# Tuning a nanobody against a Bacillota dUTPase

The target was a dUTPase from Bacillota.

Target sequence: MNWNELFQMQQRLDQRIQAEHGLEDADLFSKKVLALLVELGELANETRCFKFWSLKPAKEQQVILEEYVDGLHFILSLGLEKSLYYQGALGVENGPVDTTEQFQNVFSSVHLFQESPTQAHYEQLFTAFLQLGITLGFTELEIQEAYYKKNEVNHQRQEEGY

Starting nanobody, numbered sequentially along the chain: EVQLVESGGGLVQAGGSLRLSCAASGRTSRIFGMGWFRQAPGKERTFVARIWLRYGLAYYADSVKGRFTISRDNAKNTVYLQMNSLKPEDTAIYYCAALSLEGGKSVTDYWGQGTQVTVSS

Computed backbone of the complex, before any changes:
């Protein structure tokens, strides 16, 4: 997977949104961190992994994938905000790990990155989020295709009005 | 609604080349991705290649990388699949597909009727 292409796609969308709302000079880091935390919570809700008190099944894989990609949008955007890019230095494990634990790893990585936005902490955040995707059963091709579809929807929202 | 019409299929010797075309008509302004799938006799339809139109990014199945090239002529709403170094295992019905944002929120898949490609040894 060429993750650099996704950063370029996200940059064009972010620049468009910022231009359309007069935010080219705004510091959006804290708002993007909160947005990511909200998306992670929504994703966790769709999986229902932490709801030990309920027998309701998880949502369909496609619904979960769409929420995952909403999170990926902010992962990419946060890196761009700090001029940081995923390099693949840490690697991911083959196959799934515990879903609840991996969500907690991602949340911890977001807080660490917020407190200290370094390349190493960004690498940890991105890697933890990719491991979450593997744990949820997504291939890189599926994630890429879902990201491209979502990116196009977001462009259309800007074209049709805000 | 979008209508897709494939052309360029036929019979070719192994090692030869073909160029498939897919012309889109109708409500084409919302198309954001176009591609090719194929179905060999008795098999499931499988992905061959796709191009994402906003960014011009092309993706290929591993089985065709380096041999097939997808391209688009935006002025004609047409995509092409250049198929080189053809093998008997490339024999299939080739379907054009398009992804469109209908109503601004829903992604709709459109499919052509297919064109036969037969590669003889």
């Amino acid at each position: 997977m060429n993750w650099n292409e996704l950063f370029q796609m996200q940059q064009r969308l972010d620049q468009r949104i910022q231009a359309e709302h007069g935010l080219e000079d705004a510091d959006l880091f804290s708002k993007k961190v909160l947005a990511l935390l909200v998306e992670l919570g929504e994703l966790a809700n769709e999986t229902r992994c932490f709801k030990f008190w309920s027998l309701k099944p998880a949502k369909e894989q496609q619904v979960i994938l769409e929420e995952y990609v909403d999170g990926l949008h902010f992962i990419l955007s946060l890196g761009l905000e700090k001029s940081l890019y995923y390099q693949g230095a840490l690697g991911v494990e083959n196959g799934p790990v515990d879903t609840t634990e991996q969500f907690q790893n991602v949340f911890s990585s977001v807080h660490l990155f917020q407190e200290s936005p370094t390349q190493a902490h960004y690498e940890q955040l991105f890697t933890a989020f990719l491991q979450l995707g593997i744990t949820l059963g997504f291939t890189e091709l599926e994630i890429q295709e879902a990201y491209y579809k979502k990116n196009e929807v977001n462009h259309q929202r800007q074209e049709e009005g805000y | 609604e979008v209508q897709l019409v494939e052309s360029g299929g036929g019979l070719v010797q192994a090692g030869g080349s073909l160029r498939l075309s897919c012309a889109a008509s109708g409500r084409t302004s919302r198309i954001f991705g176009m591609g090719w799938f194929r179905q060999a006799p008795g098999k499931e339809r499988t992905f061959v290649a796709r191009i994402w139109l906003r960014y011009g990014l092309a993706y290929y199945a591993d089985s065709v990388k380096g041999r097939f090239t997808i391209s688009r002529d935006n002025a004609k709403n047409t995509v092409y699949l250049q198929m080189n170094s053809l093998k008997p295992e490339d024999t299939a019905i080739y379907y054009c597909a398009a992804l469109s944002l209908e109503g601004g929120k829903s992604v709709t898949d459109y499919w052509g009727q297919g064109t036969q490609v037969t590669v003889s040894s």

All structures and effects described here came from computation, not from experiment.

## Across the nanobody's loops

The first mutant put aspartate in place of the nanobody's Phe32, isoleucine in place of Tyr55 and tyrosine in place of Leu101. The starting design had no reliable docked position, so the old residues had no known partners. The modelled interaction got weaker. The mutant could not be placed reliably either, leaving the cause unclear.

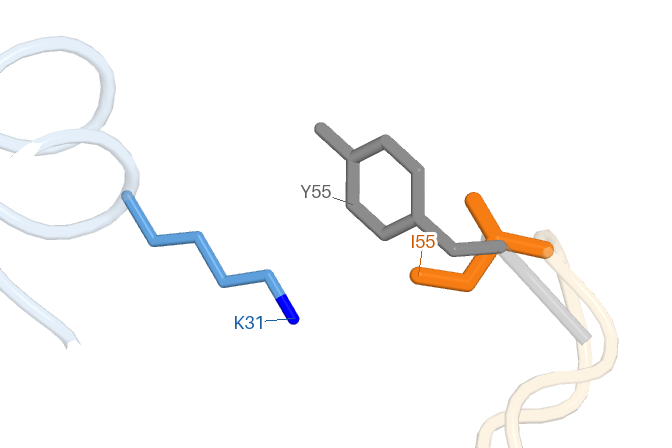
Isoleucine in place of Tyr55 near target Lys31, with the old binder laid onto the new pose (old side chain gray, new orange, target blue). Each close-up shows one of several predicted models, with close polar atoms joined by dashes; some don't hold up in repeat predictions, and the text doesn't count them.

## CDR2 at position 59

Next came valine in place of Tyr59, again with no trustworthy contacts to start from. The modelled interaction became much stronger, and this mutant became the parent, the base for further mutations. The nanobody now docked convincingly, with Val59 resting against the target's helical residues Gln144, Glu145 and Tyr148. A compact, nonpolar side chain probably fitted where tyrosine had been too bulky.

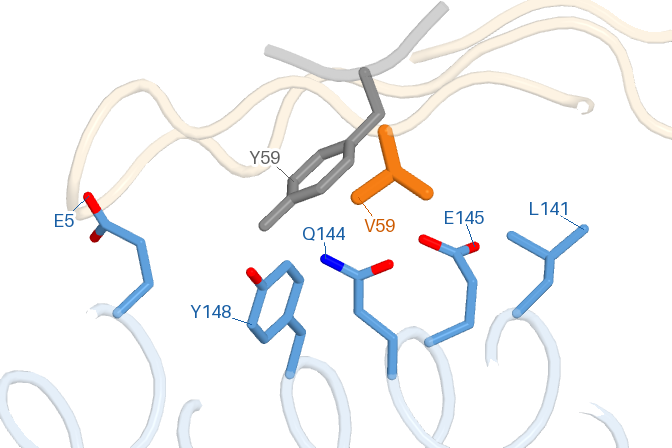
Valine in place of Tyr59, with target Gln144, Glu145 and Tyr148.

## CDR3 and target Gln156

Three mutations arrived together: valine in place of Ser100, methionine in place of Leu101 and glutamine in place of Thr108. Only Leu101 had a lasting contact, with target Gln156. The modelled interaction strengthened, and all three were carried forward. Met101 lay against the target's Glu152, Val153 and Gln156, the nanobody's Lys105 met target Arg157, and positions 100 and 108 still had no regular partner. Flexible methionine may have suited the helix surface, but its contribution was not isolated.

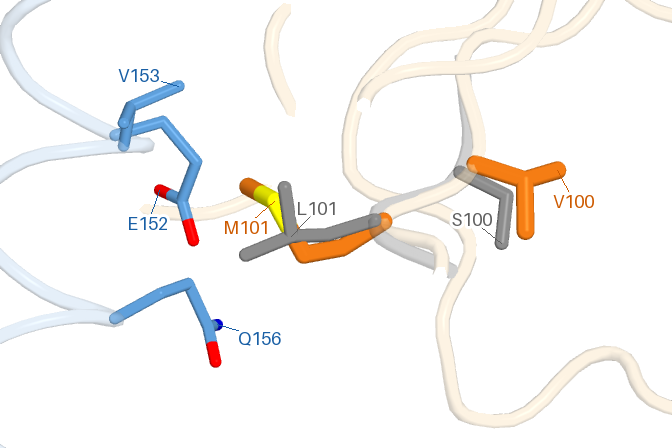
Methionine in place of Leu101 and valine in place of Ser100, with target Glu152, Val153 and Gln156.

## Around target Met9 and Tyr148

The following mutant had alanine in place of Gly33, valine in place of Leu57 and serine in place of Gly104. Gly33 had no consistent partner, Leu57 sat against the target's Glu5, Met9 and Tyr148, and Gly104 grazed its Glu160 and Tyr162. Together they weakened the modelled interaction. Val57 no longer reached Met9, Ser104 only brushed Val153, Arg157 and Glu160, and Ala33 added no contact. The shorter side chain at 57 was a plausible cause, though not a proven one.

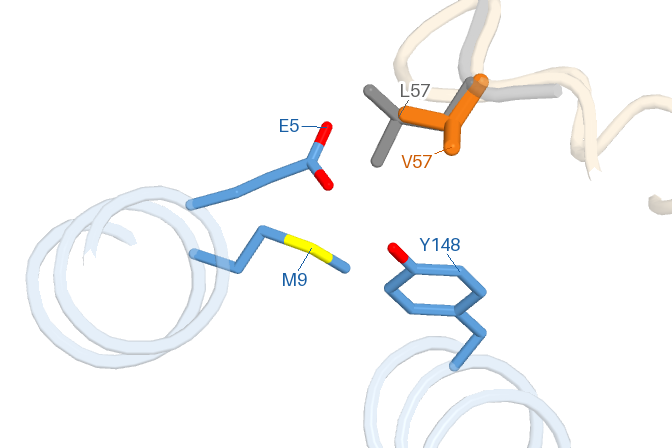
Valine in place of Leu57, with target Glu5, Met9 and Tyr148.

Phenylalanine in place of Tyr55 removed a single hydroxyl. The tyrosine had leaned on the target's Met9 and Arg12 and hydrogen-bonded to its His155. The modelled interaction was much weaker. Phe55 kept the packing but lost the hydrogen bond, which suggested that the polar tip mattered.

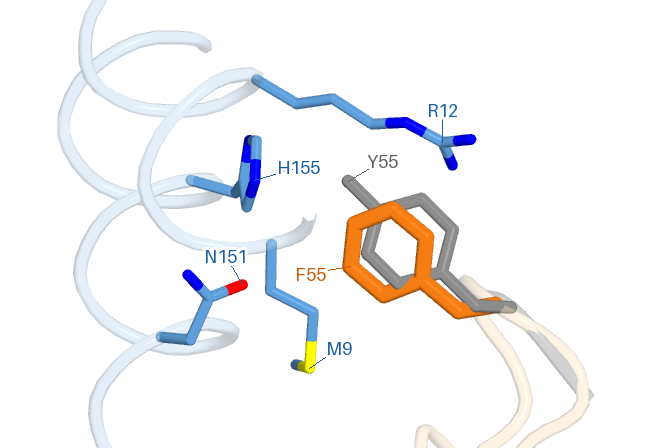
Phenylalanine in place of Tyr55, with target Met9, Arg12 and His155.

Tyrosine in place of Trp52 was combined with serine in place of Val100 and leucine in place of Met101. Trp52 had hydrogen-bonded to target Glu145 and covered Glu145, Tyr148 and Lys149; Met101 touched Glu152, Val153 and Gln156, and Val100 had no regular partner. A weaker modelled interaction resulted. Tyr52 and Leu101 kept those same partners, and Val59 gained target Leu141. However, the nanobody's Val107 left target Lys149, while its Arg50 came close to that lysine. Repulsion between these positive charges may have contributed, but no single mutation could be blamed.

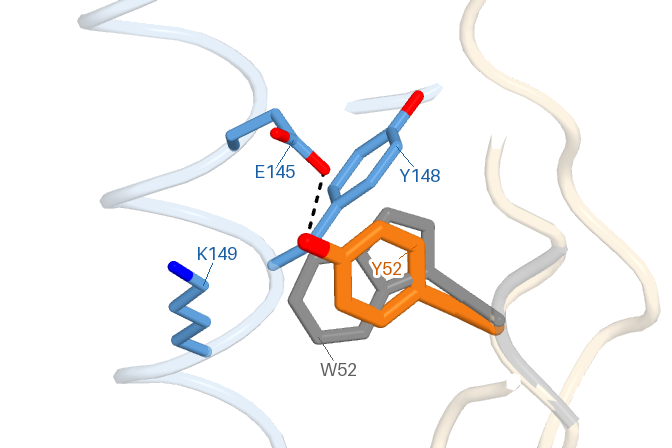
Tyrosine in place of Trp52, with target Glu145, Tyr148 and Lys149.

Isoleucine in place of Leu57 changed only the branching of the side chain that met the target's Glu5, Met9 and Tyr148. The modelled interaction weakened. Ile57 touched the same residues, so the contacts did not explain the loss. Branching next to the backbone, which valine shares, may have fitted less comfortably.

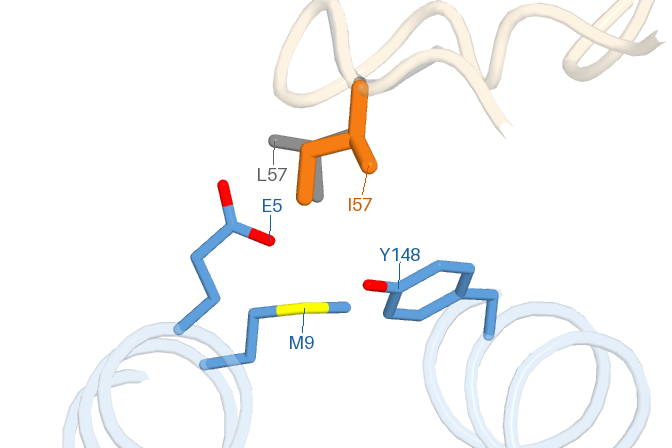
Isoleucine in place of Leu57, with target Glu5, Met9 and Tyr148.

## The helix from target Glu152 to Glu160

Another mutant carried threonine in place of Ala58, serine in place of Gly103 and serine in place of Gly104. Of the old residues, only Gly104 reached the target, skimming Glu160 and Tyr162. The modelled interaction got stronger, making this the new parent.

Ser104 nestled against the target's Gln156 and Arg157 and hydrogen-bonded to Glu160, with both side chain and backbone involved. Ser103 brushed Gln156 and Glu160, while Thr58 found no lasting partner. The nanobody's Arg54 settled onto target Glu152, and its Lys105 was no longer close in charge to Arg157. Salt bridges from Arg30 to target Glu160 and from Arg54 to target Glu159 disappeared. The new hydrogen bonds probably helped, although Ser104 had not made them in the earlier combination, so context seemed to matter.

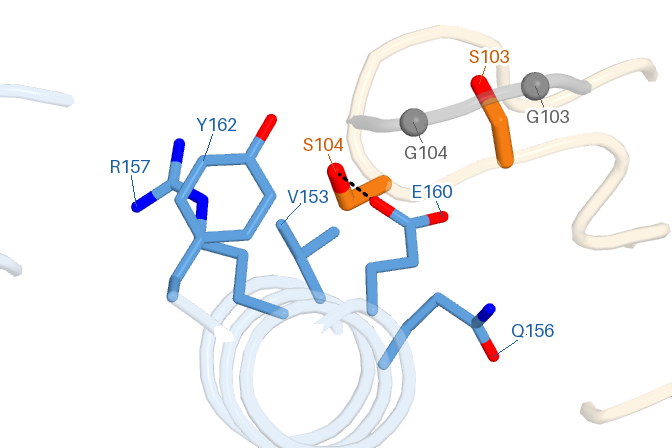
Serine in place of Gly104 and of Gly103, with target Gln156, Arg157 and Glu160.

In CDR1, leucine in place of Phe32 removed a ring that rested on target Glu152. This made the modelled interaction far weaker. Leu32 still touched Glu152, but its neighbours rearranged. The nanobody's Arg54 and Met101 stopped packing there, Trp52 and the Arg54 backbone made new contacts with it, and Phe47 left target Glu145. Arg30 also regained its bridge to target Glu160. The ring may have been bracing the surrounding loops.

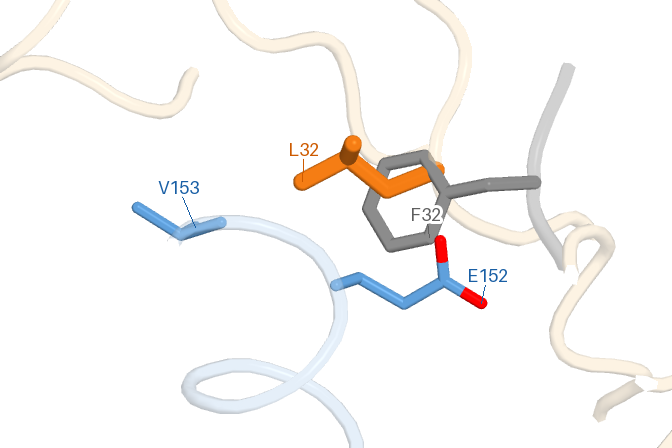
Leucine in place of Phe32, with target Glu152 and Val153.

Glycine in place of Ser104 reversed one mutation, at the residue touching the target's Gln156 and Arg157 and hydrogen-bonding to its Glu160. The modelled interaction became weaker. Gly104 held no lasting contact, and Arg54 stopped packing on target Glu152, although the old Arg30 and Arg54 salt bridges returned. This isolated a benefit of serine, most likely its grip on Glu160.

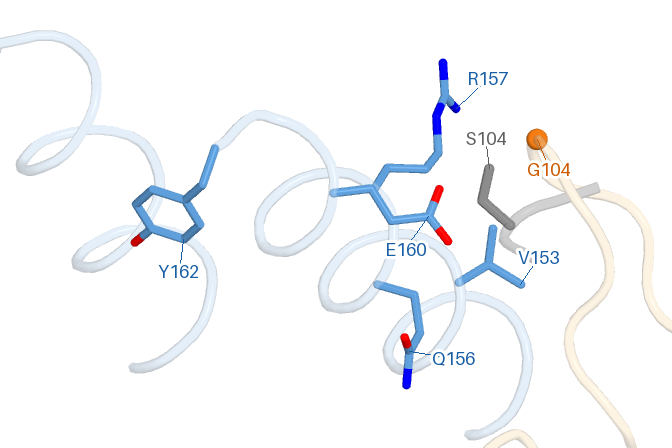
Glycine in place of Ser104, with target Gln156, Arg157 and Glu160.

Lysine in place of Arg30 kept the positive charge on a residue that only grazed target Gln156. The modelled interaction was essentially unchanged, and the parent stayed. Lys30 had no regular partner, consistent with a position on the fringe of the interface.

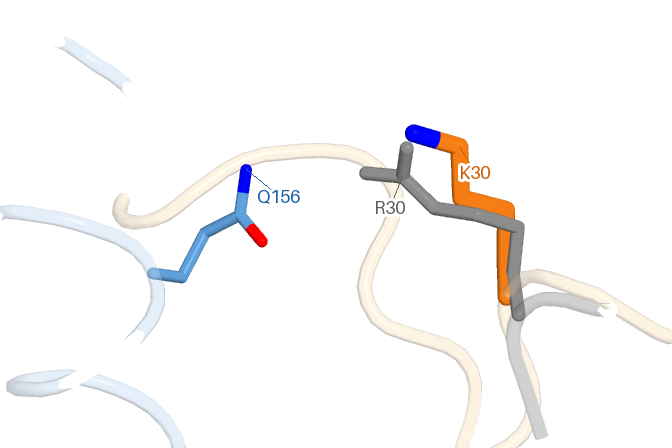
Lysine in place of Arg30, with target Gln156.

Arginine in place of Ser104 put a long, positive side chain where serine had met the target's Gln156, Arg157 and Glu160. The modelled interaction weakened sharply. Arg104 lay against Glu160 without hydrogen bonds or a salt bridge, and the Arg30 and Arg54 bridges to target Glu160 and Glu159 reappeared. Arginine was probably too large for serine's close fit, despite the opposite charge nearby.

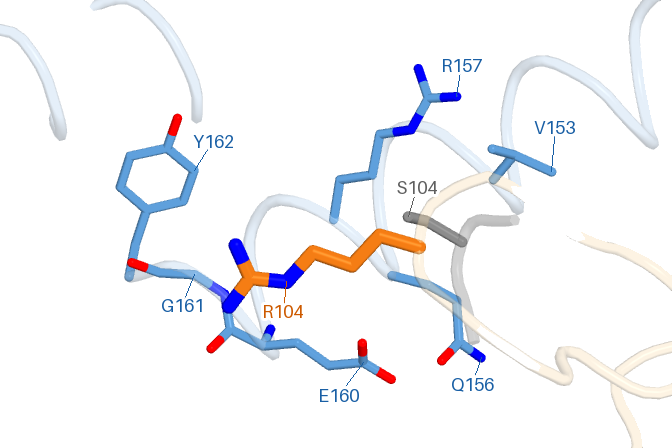
Arginine in place of Ser104, with target Gln156, Arg157 and Glu160.

## CDR2 and CDR1 against the target helices

Lysine in place of Leu57 brought a charge to the contact with the target's Glu5, Met9 and Tyr148. The modelled interaction was far weaker. The mutant could no longer be docked reliably, so its contacts were unknown. Burying a charge beside methionine and tyrosine may have cost more than Glu5 could repay.

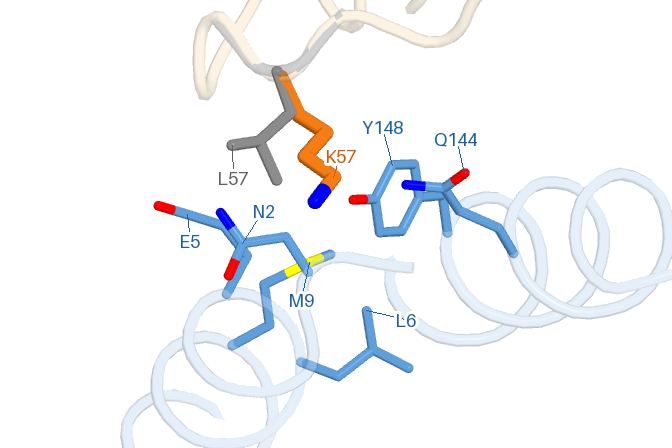
Lysine in place of Leu57, laid onto the parent's pose, with target Glu5, Met9 and Tyr148.

One mutant combined asparagine in place of Phe32, serine in place of Arg54 and aspartate in place of Met101. All three old residues touched target Glu152. Arg54 also formed a salt bridge with it, lay against His155 and sat near the like-charged Arg16, while Met101 reached Val153 and Gln156. The modelled interaction became much weaker, and no dependable pose remained. Stripping the packing around Glu152 while adding a negative charge was a likely cause, though the individual effects could not be separated.

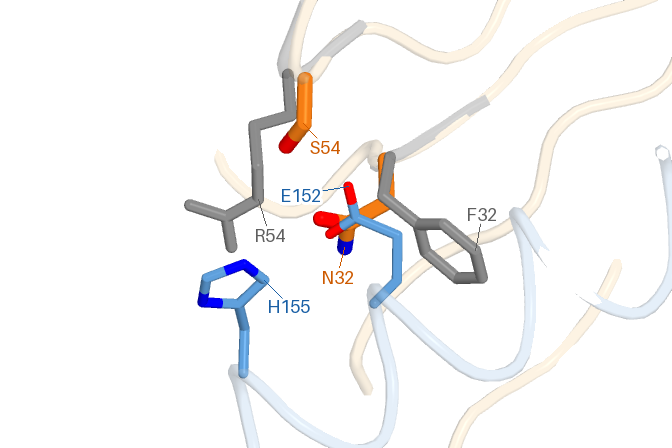
Serine in place of Arg54 and asparagine in place of Phe32, laid onto the parent's pose, with target Glu152 and His155.

Valine in place of Phe32 put a small, branched side chain where the ring had met target Glu152. A much weaker modelled interaction followed. Val32 kept that contact, and the backbones of the nanobody's Leu53 and Arg54 hydrogen-bonded to Glu152, but Arg54 lost its packing and salt bridge there. As with leucine, Phe47 left target Glu145 and Arg30 bridged to Glu160. Being nonpolar was apparently not enough without the ring's size and shape.

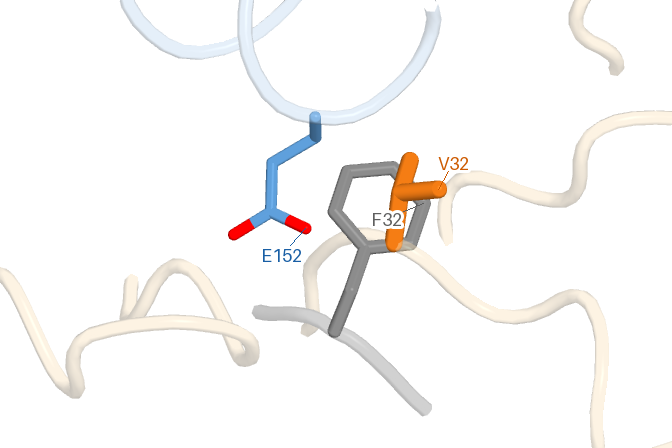
Valine in place of Phe32, with target Glu152.

## What this target wants

The best design carried Thr58, Val59, Val100, Met101, Ser103, Ser104 and Gln108, and its modelled interaction was far stronger than the starting nanobody's.

Final sequence: EVQLVESGGGLVQAGGSLRLSCAASGRTSRIFGMGWFRQAPGKERTFVARIWLRYGLTVYADSVKGRFTISRDNAKNTVYLQMNSLKPEDTAIYYCAALVMESSKSVQDYWGQGTQVTVSS

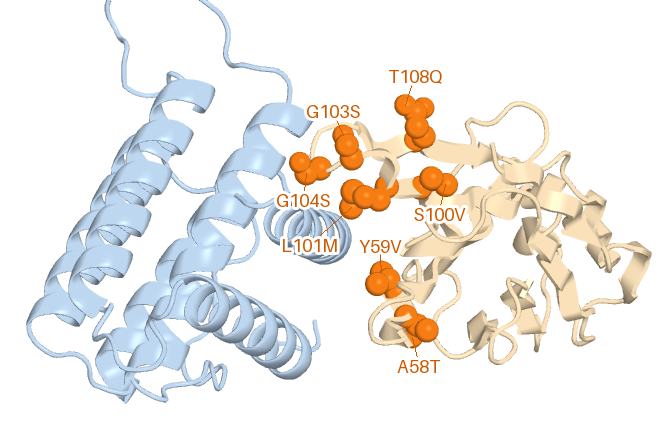
The final complex, with the target pale blue, the nanobody pale orange and side chains that differ from the start as orange spheres.

Around the target's Met9 and Tyr148, the predictions favored carefully sized nonpolar residues on CDR2: compact valine at 59, and leucine over isoleucine or lysine at 57. They also favored tyrosine over phenylalanine at 55, although its hydrogen bond to target His155 was not evident in the final model.

Target Glu152 was surrounded by the nanobody's Phe32, Met101 and salt-bridging Arg54, with the aromatic ring at 32 strongly preferred. Phe47, Arg50 and Trp52 gathered around target Glu145, and Val107 touched Lys149, though none of these four nanobody residues was tested alone. Beside target Glu160, the predictions favored a small hydrogen-bonding serine at 104.

The predictions argued against bulk at 59 or 104, smaller aliphatic residues at 32 and a positive charge at 57. Extra salt bridges were no guarantee of predicted strength: the one from Arg30 to target Glu160 kept returning in mutants whose modelled interaction was weaker.